How does a binder grip a small protein whose helices mix greasy side chains with charged ones? It must cover the first kind without leaving the second stranded away from water. Our target is an HPr family phosphocarrier protein from Ezakiella, and our binder is a nanobody. Every structure and change in binding here is a computational prediction, not an observation.

Target: MIEREFTITDSIGIHARPAALLVNMVKGLGLDVEIEKNGKTAKANSLIGLMGLAAKAGDTIKVRLADGNEEALDKIMEFLKENL

Starting nanobody: QVQLVESGGGVVQPGRSLRLSCAASGSIFYLIRVGWYRQAPGKQRELVASINSHRGSTNYADSVKGRFTISRDNSKNTMYLQMNSLKPEDTAVYYCYAKILLPPDAPRGGLNDYWGQGTQVTVSS

Structure prediction before any mutation:
């Protein structure tokens, strides 16, 4: 299991469009990815789960992969940087 | 399969303009970032201009600021590079680039980088 932190810069936070893009990406990777904010966890393949985190600009989230796939985590972090 | 096809390159005199086009085709869910890179002989490929689709923000190399403009047609998966006031140092092969999110049922997941074949721009007296 590996994880990395990301601080959200998007002024609206995790809203429907970036959440849907992230769900699409995670489904395409076929990986078990979790997002955590302040102890609340959501599966990154669940749009409702991601929106339920209510993550906003300035919030820090943790991105967690069950396996040690560093390449996949790097891609997810790049996506977050460009879309959140 | 995704393809990027450039057009619009050529030979022009200094001070003139060219407009490059890049069309993206294939099974695409979302274009995350699009841009233009260039490579002159004996030099490394360098970023010229890019657009991030989410924020619409642009990034330009210092050497082209004020002279080049990147744009895209949201309806056609097409992007453009307007190159004004061309200089001999702009001579290079220009490559269309896209970071593309494929549909989730596409092979090998999600987010991938794509490059065109390149188009030659030569600025010469």
């Amino acid at each position: 299991m590996i994880e990395r932190e990301f601080t959200i810069t998007d002024s609206i936070g995790i809203h429907a469009r970036p959440a849907a893009l992230l769900v699409n990406m995670v489904k395409g990777l076929g990986l078990d990815v979790e997002i955590e904010k302040n102890g609340k966890t959501a599966k990154a393949n669940s749009l409702i789960g991601l929106m339920g985190l209510a993550a906003k600009a300035g919030d820090t989230i943790k991105v967690r992969l069950a396996d040690g796939n560093e390449e996949a985590l790097d891609k997810i972090m790049e996506f977050l940087k460009e879309n959140l | 399969q995704v393809q990027l096809v450039e057009s619009g390159g050529g030979v022009v005199q200094p001070g003139r303009s060219l407009r490059l086009s890049c069309a993206a085709s294939g099974s695409i869910f979302y274009l995350i970032r699009v841009g233009w890179y260039r490579q002159a002989p004996g030099k490394q490929r360098e970023l010229v201009a890019s657009i991030n689709s989410h924020r619409g923000s642009t990034n330009y190399a210092d050497s082209v600021k004020g002279r080049f403009t990147i744009s895209r047609d949201n309806s056609k998966n097409t992007m453009y590079l307007q190159m004004n006031s061309l200089k001999p140092e702009d001579t290079a092969v220009y490559y269309c680039y896209a970071k593309i999110l494929l549909p989730p049922d596409a092979p090998r997941g999600g987010l991938n980088d794509y490059w065109g074949q390149g188009t030659q721009v030569t600025v010469s007296s």

Numbering runs sequentially along each chain, without an antibody scheme. Every swap is in the binder, and each variant is compared with the current lead, initially the starting nanobody.

Q: In binder CDR3, L101 rests on target L21, N24 and M25, while P103 and G110 graze target N24 and G28 respectively. If we introduce L101Y, P103L and G110I, what happens to predicted binding?

A: It decreases, and the start remains the lead. No reliable pose emerges. Tyrosine may be too bulky here, but any of these swaps could be responsible.

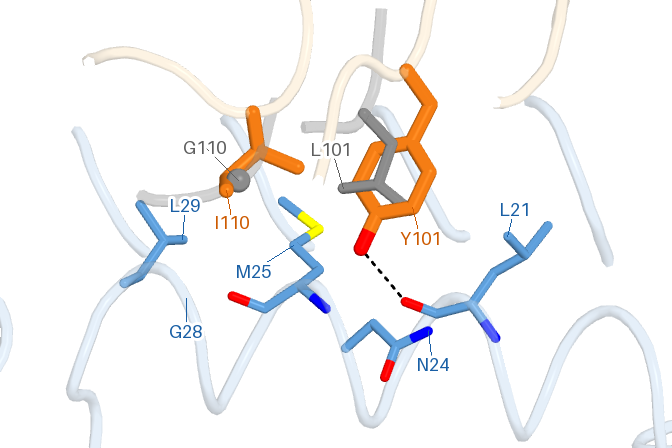
L101Y and G110I near target L21, N24, M25 and G28, with old side chains gray, new ones orange and target residues blue. Dashes in these pictures mark polar contacts in a single prediction; the text counts only contacts that most of the models share.

Q: Binder F29 (CDR1) covers target L21 and N24. In CDR2, N52 hydrogen-bonds to target E82's backbone, and H54 lies on target P18 and hydrogen-bonds to D10 and N83's backbone. Would F29L, N52R and H54V make the modelled binder worse or better?

A: Better, and this becomes the lead. Binder L29 keeps target N24, R52 forms a salt bridge with target E82, and V54 sits against target P18 and N83. Arginine plausibly suits this acidic region, though the credit cannot be divided.

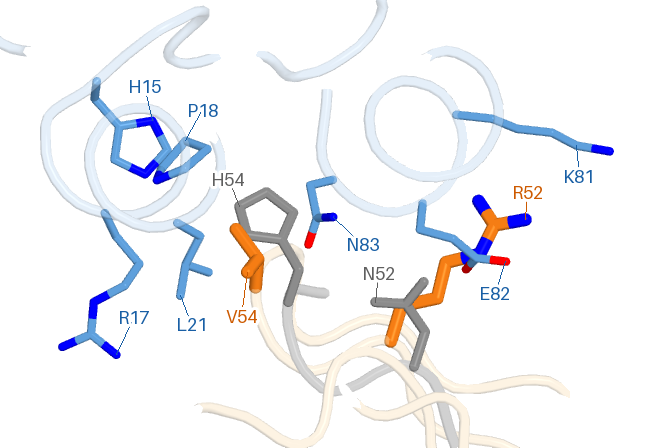
H54V and N52R near target P18, E82 and N83.

Q: Binder R55, in CDR2, hydrogen-bonds to target T9 and leans on N83. Is predicted binding lower or higher after R55I?

A: Higher, so we keep it. Isoleucine nestles against target D10, N83 and L84, while binder R52 moves its salt bridge from target E82 to D10. Closer packing and the repositioned arginine may both help.

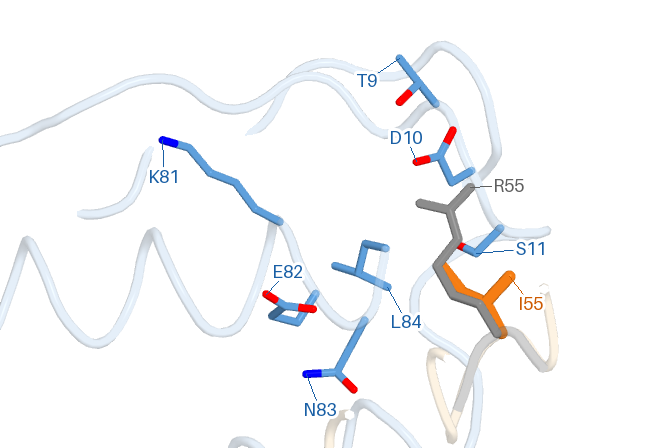
R55I near target T9, D10, N83 and L84.

Q: Binder I55 now touches target D10, N83 and L84. Is the I55F variant predicted to hold on more tightly?

A: Seemingly not; its modelled grip loosens greatly, and we keep isoleucine. No convincing complex forms, suggesting that a broad, rigid ring fits this spot poorly, however hydrophobic it is.

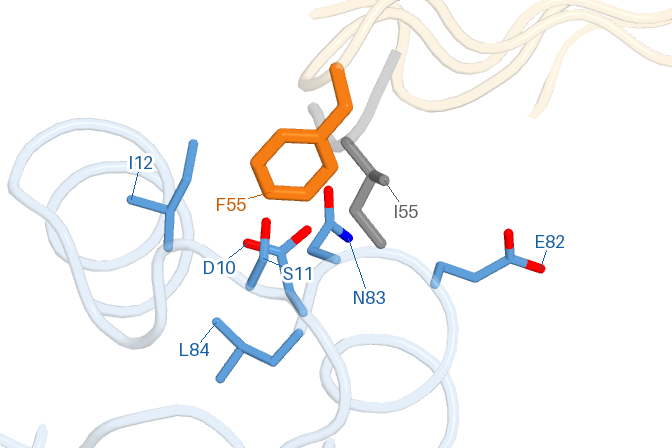
I55F near target D10, N83 and L84.

Q: In binder CDR3, P104 lies on target N24 and K27, while A106 and G110 have no lasting contact. Do P104V, A106N and G110I leave predicted binding intact?

A: Yes, and they improve it, so all are carried forward. V104 and N106 only skim the target, but I110 covers target M25, L29 and K75, and binder P107 settles onto target L29 and E71. Covering that greasy patch is a likely benefit, though no swap is isolated.

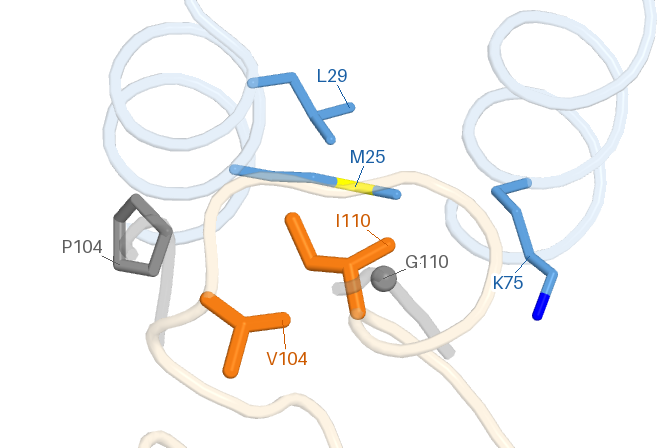
P104V and G110I near target M25, L29 and K75, with the old binder laid onto the new pose.

Q: Binder L29 touches target N24, binder R33 (CDR1) forms a salt bridge with target E82, and binder N106 brushes target L29. Do L29M, R33S and N106S damage predicted binding?

A: They do, severely, and the lead stands. The variant finds no dependable pose. Serine cannot replace arginine's charge, making R33S the natural suspect, without proof.

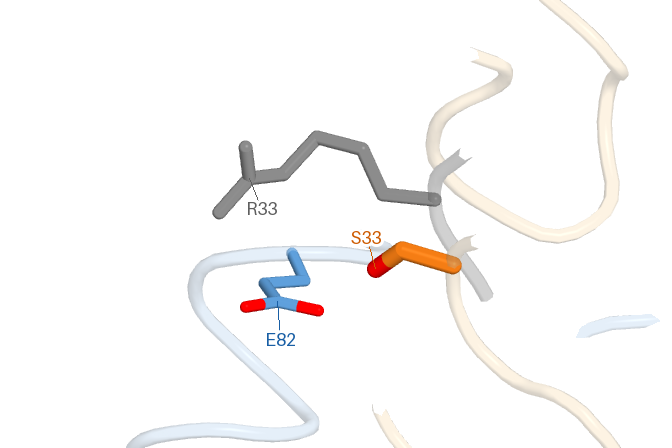
R33S near target E82.

Q: Binder R52 pairs with target D10 and hydrogen-bonds to the backbone of target K81 and E82. If we introduce R52G, what happens to predicted binding?

A: It falls steeply, so arginine stays. No credible pose remains. Glycine has no side chain to link these target residues, and may also make CDR2 floppier.

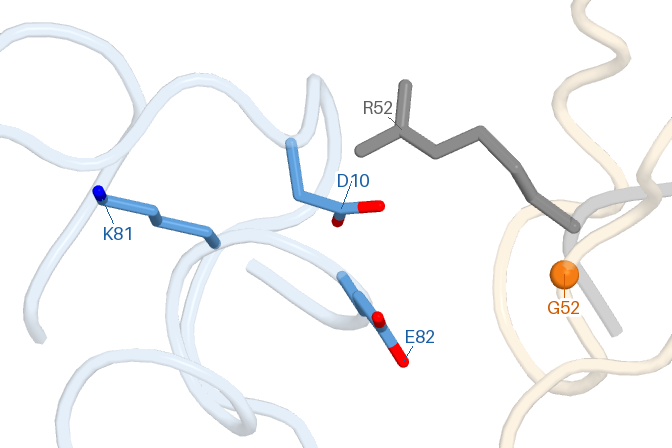
R52G near target D10, K81 and E82.

Q: Binder I55 meets target D10, S11 and N83; binder R108 (CDR3) grazes target E71 and K75; binder I110 covers target M25, L29 and K75. Would I55L, R108Q and I110R make the modelled binder worse or better?

A: Much worse, with no trustworthy pose, so none is kept. Arginine on a greasy patch beside a lysine looks costly, but leucine's different branching could matter too.

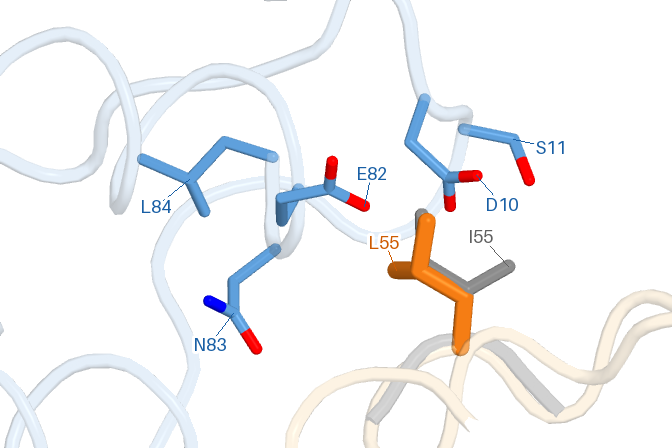
I55L near target D10, S11 and N83.

Q: In binder CDR3, D105 skims target G28 and L29, N106 skims target L29, and P107 rests on target L29, E71 and A72. Is predicted binding lower or higher after D105S, N106D and P107Y?

A: Lower, and the lead is unchanged. S105 and D106 stay peripheral. Y107 adds a hydrogen bond to target N69, but binder I110 loses target K75 and binder R52 loses target E82's backbone. Perhaps proline's stiffness matters more than an added bond.

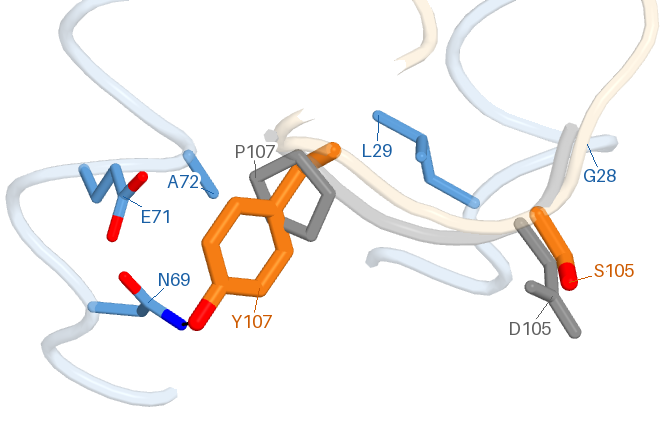
P107Y and D105S near target L29, N69, E71 and A72.

Q: Binder I55 still sits against target D10, S11 and N83. Is the I55H variant predicted to hold on more tightly?

A: Seemingly not; its modelled grip loosens, and isoleucine stays. Histidine hydrogen-bonds to target D10 and N83's backbone, but binder R52 loses its D10 salt bridge and its bond to target K81. The two binder residues appear to compete for one aspartate.

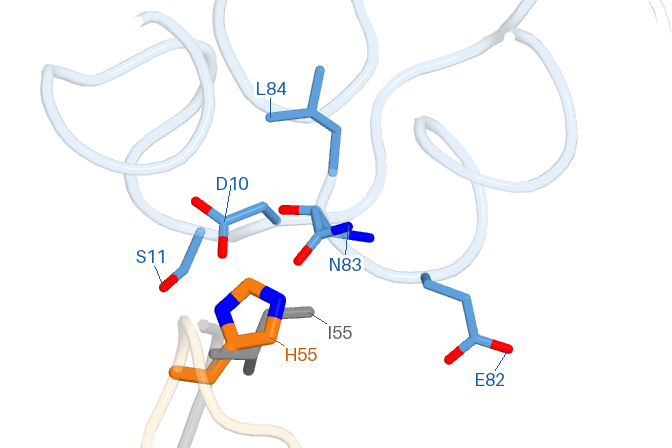
I55H near target D10, S11 and N83.

Q: Binder L29 touches target N24, binder D105 grazes target G28 and L29, and binder I110 covers target M25, L29 and K75. Do L29F, D105G and I110G leave predicted binding intact?

A: No, they impair it and are dropped. F29 regains target L21, but G105 makes no lasting contact and G110 merely brushes target L29. Uncovering the greasy patch probably hurts, although binder I32 and K99 also slip off target F79 and E78 respectively.

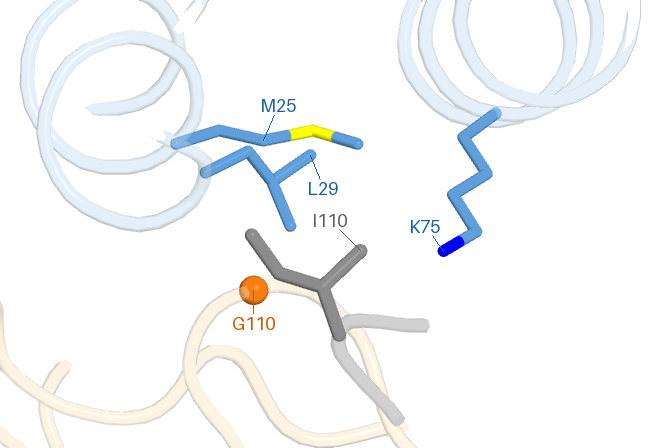
I110G near target M25, L29 and K75.

Q: Binder Y30 (CDR1) rests on target L21, and binder R52 pairs with target D10. Binder L111 (CDR3) lies on target E78 and F79, its backbone bonded to target K75. Do Y30L, R52L and L111V damage predicted binding?

A: They do, badly, so we keep the lead. No reliable pose appears. Leucine, like glycine, lacks arginine's charge and hydrogen bonds, which could be explanation enough; the other swaps cannot be judged separately.

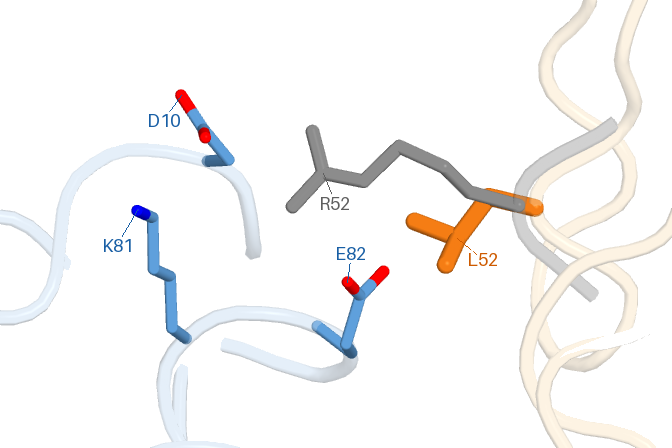
R52L near target D10, K81 and E82, with the variant laid onto the earlier pose.

Q: Binder L101 covers target L21 and M25, binder P107 covers target L29, E71 and A72, and binder L111 covers target E78 and F79. If we introduce L101I, P107H and L111N, what happens to predicted binding?

A: It drops sharply, and none is retained. The complex cannot be placed with confidence. Several nonpolar contacts change at once, and polar asparagine against target F79 is one plausible cause.

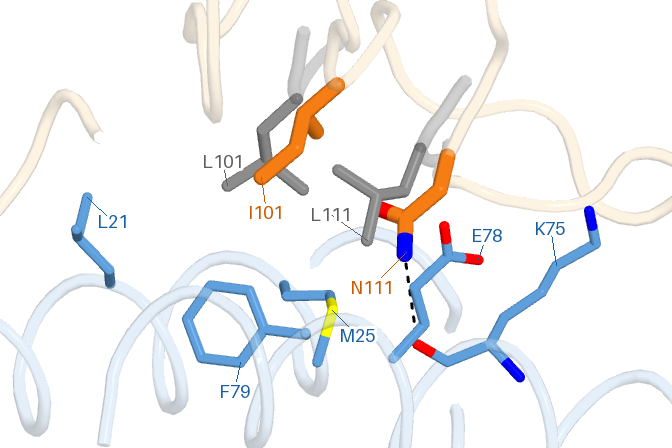
L111N and L101I near target L21, M25, E78 and F79.

Q: Binder P103, in CDR3, now has no persistent contact with the target. Would P103L alone make the modelled binder worse or better?

A: Better, and it joins the lead. Leucine makes no lasting contact either, but binder L101 gains target F79 and binder L29 gains target L21. Removing proline may let the loop settle differently. With P103L and G110I both accepted, suspicion in the first variant falls on L101Y, though the background has changed.

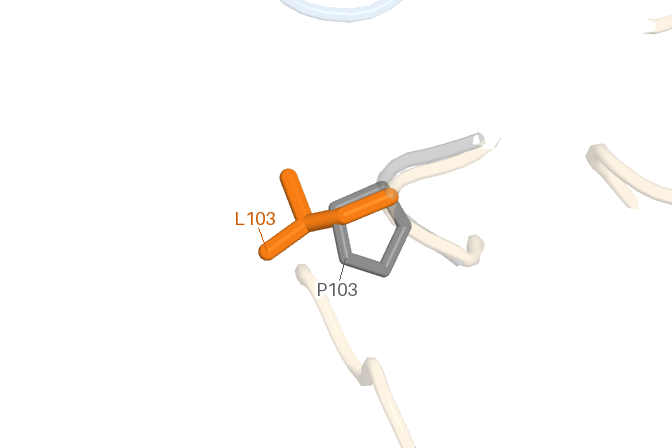
P103L, with no target residue close enough to be drawn.

Q: Binder L111 lies against target E78 and F79, with a backbone bond to K75. Is predicted binding lower or higher after L111E?

A: Far lower, so leucine stays. No convincing pose survives. Glutamate would press a negative charge against a phenyl ring and another glutamate, probably paying for both lost water and repulsion.

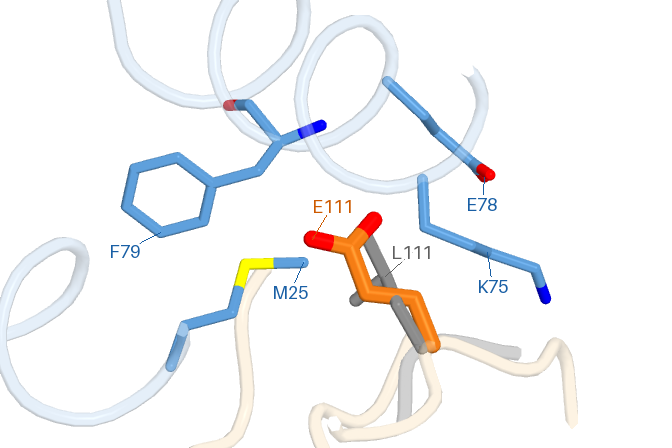
L111E near target K75, E78 and F79, with the variant laid onto the earlier pose.

Q: Binder R108 hydrogen-bonds to target K75 through its own backbone. Is the R108Q variant predicted to hold on more tightly?

A: Seemingly not; its modelled grip stays similar, and the lead keeps arginine. Glutamine touches and hydrogen-bonds to target E71 instead. This charge seems dispensable, which points to I55L or I110R in the earlier combination.

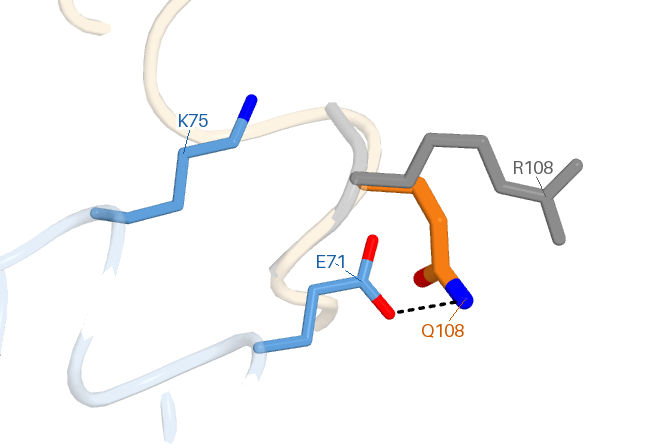
R108Q near target E71 and K75.

Q: Binder N112, in CDR3, hydrogen-bonds to target K75. Does N112D leave predicted binding intact?

A: No, it impairs it, and asparagine stays. We might expect a salt bridge, yet aspartate hardly reaches target K75, and binder L101 loses target F79. Added negative charge may be unwelcome where binder D113 already approaches target E78, but the contacts do not settle this.

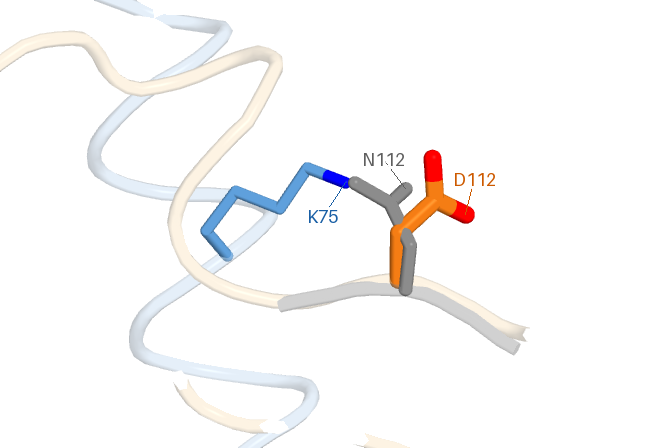
N112D near target K75.

Q: Binder V54, in CDR2, sits against target R17, P18 and N83. Does V54D damage predicted binding?

A: It does, heavily, and valine stays. No dependable pose is found despite the nearby target arginine. Burying a carboxylate against proline probably costs more than that attraction repays.

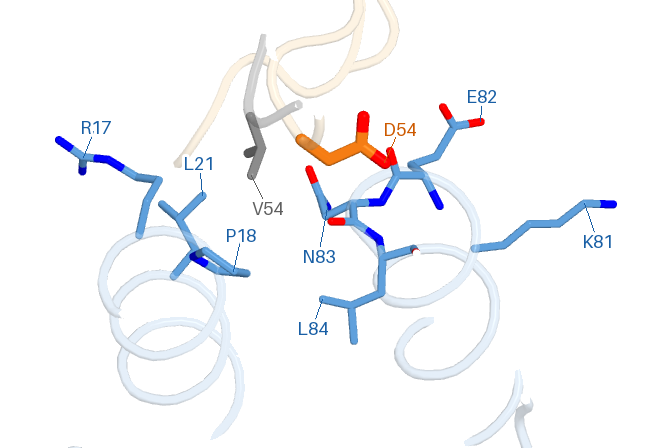
V54D near target R17, P18 and N83, with the variant laid onto the earlier pose.

The best design overall is the lead completed by P103L, predicted to bind far better than the start. It carries F29L, N52R, H54V, R55I, P103L, P104V, A106N and G110I.

Final nanobody: QVQLVESGGGVVQPGRSLRLSCAASGSILYLIRVGWYRQAPGKQRELVASIRSVIGSTNYADSVKGRFTISRDNSKNTMYLQMNSLKPEDTAVYYCYAKILLLVDNPRGILNDYWGQGTQVTVSS

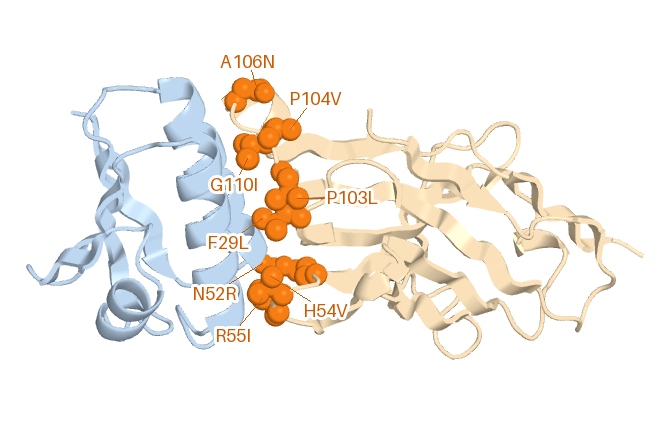
The whole final complex, target pale blue and binder pale orange, with side chains that differ from the start as orange spheres.

So what does this target want? The predictions favor nonpolar cover for target L21, M25, L29 and F79, supplied by binder L29, Y30, I32, L101, P107, I110 and L111. In CDR2 they favor compact, branched side chains: V54 against target P18, and I55 against target D10, S11 and N83.

Around that packing, they favor positive partners for the target's acids: binder R52 with D10, R33 with E82 and K99 with E78. Target K75 takes hydrogen bonds from binder N112 and the binder backbone. Of these polar side chains, only R52 and N112 are tested alone. Away from direct contact, leucine is preferred to proline at binder 103, while 108 accepts arginine or glutamine.

The predictions argue against acids at binder 54, 111 and 112, rings at 55, and stripping the side chain from 52. They also discourage chasing a new hydrogen bond when it displaces a neighbor's salt bridge.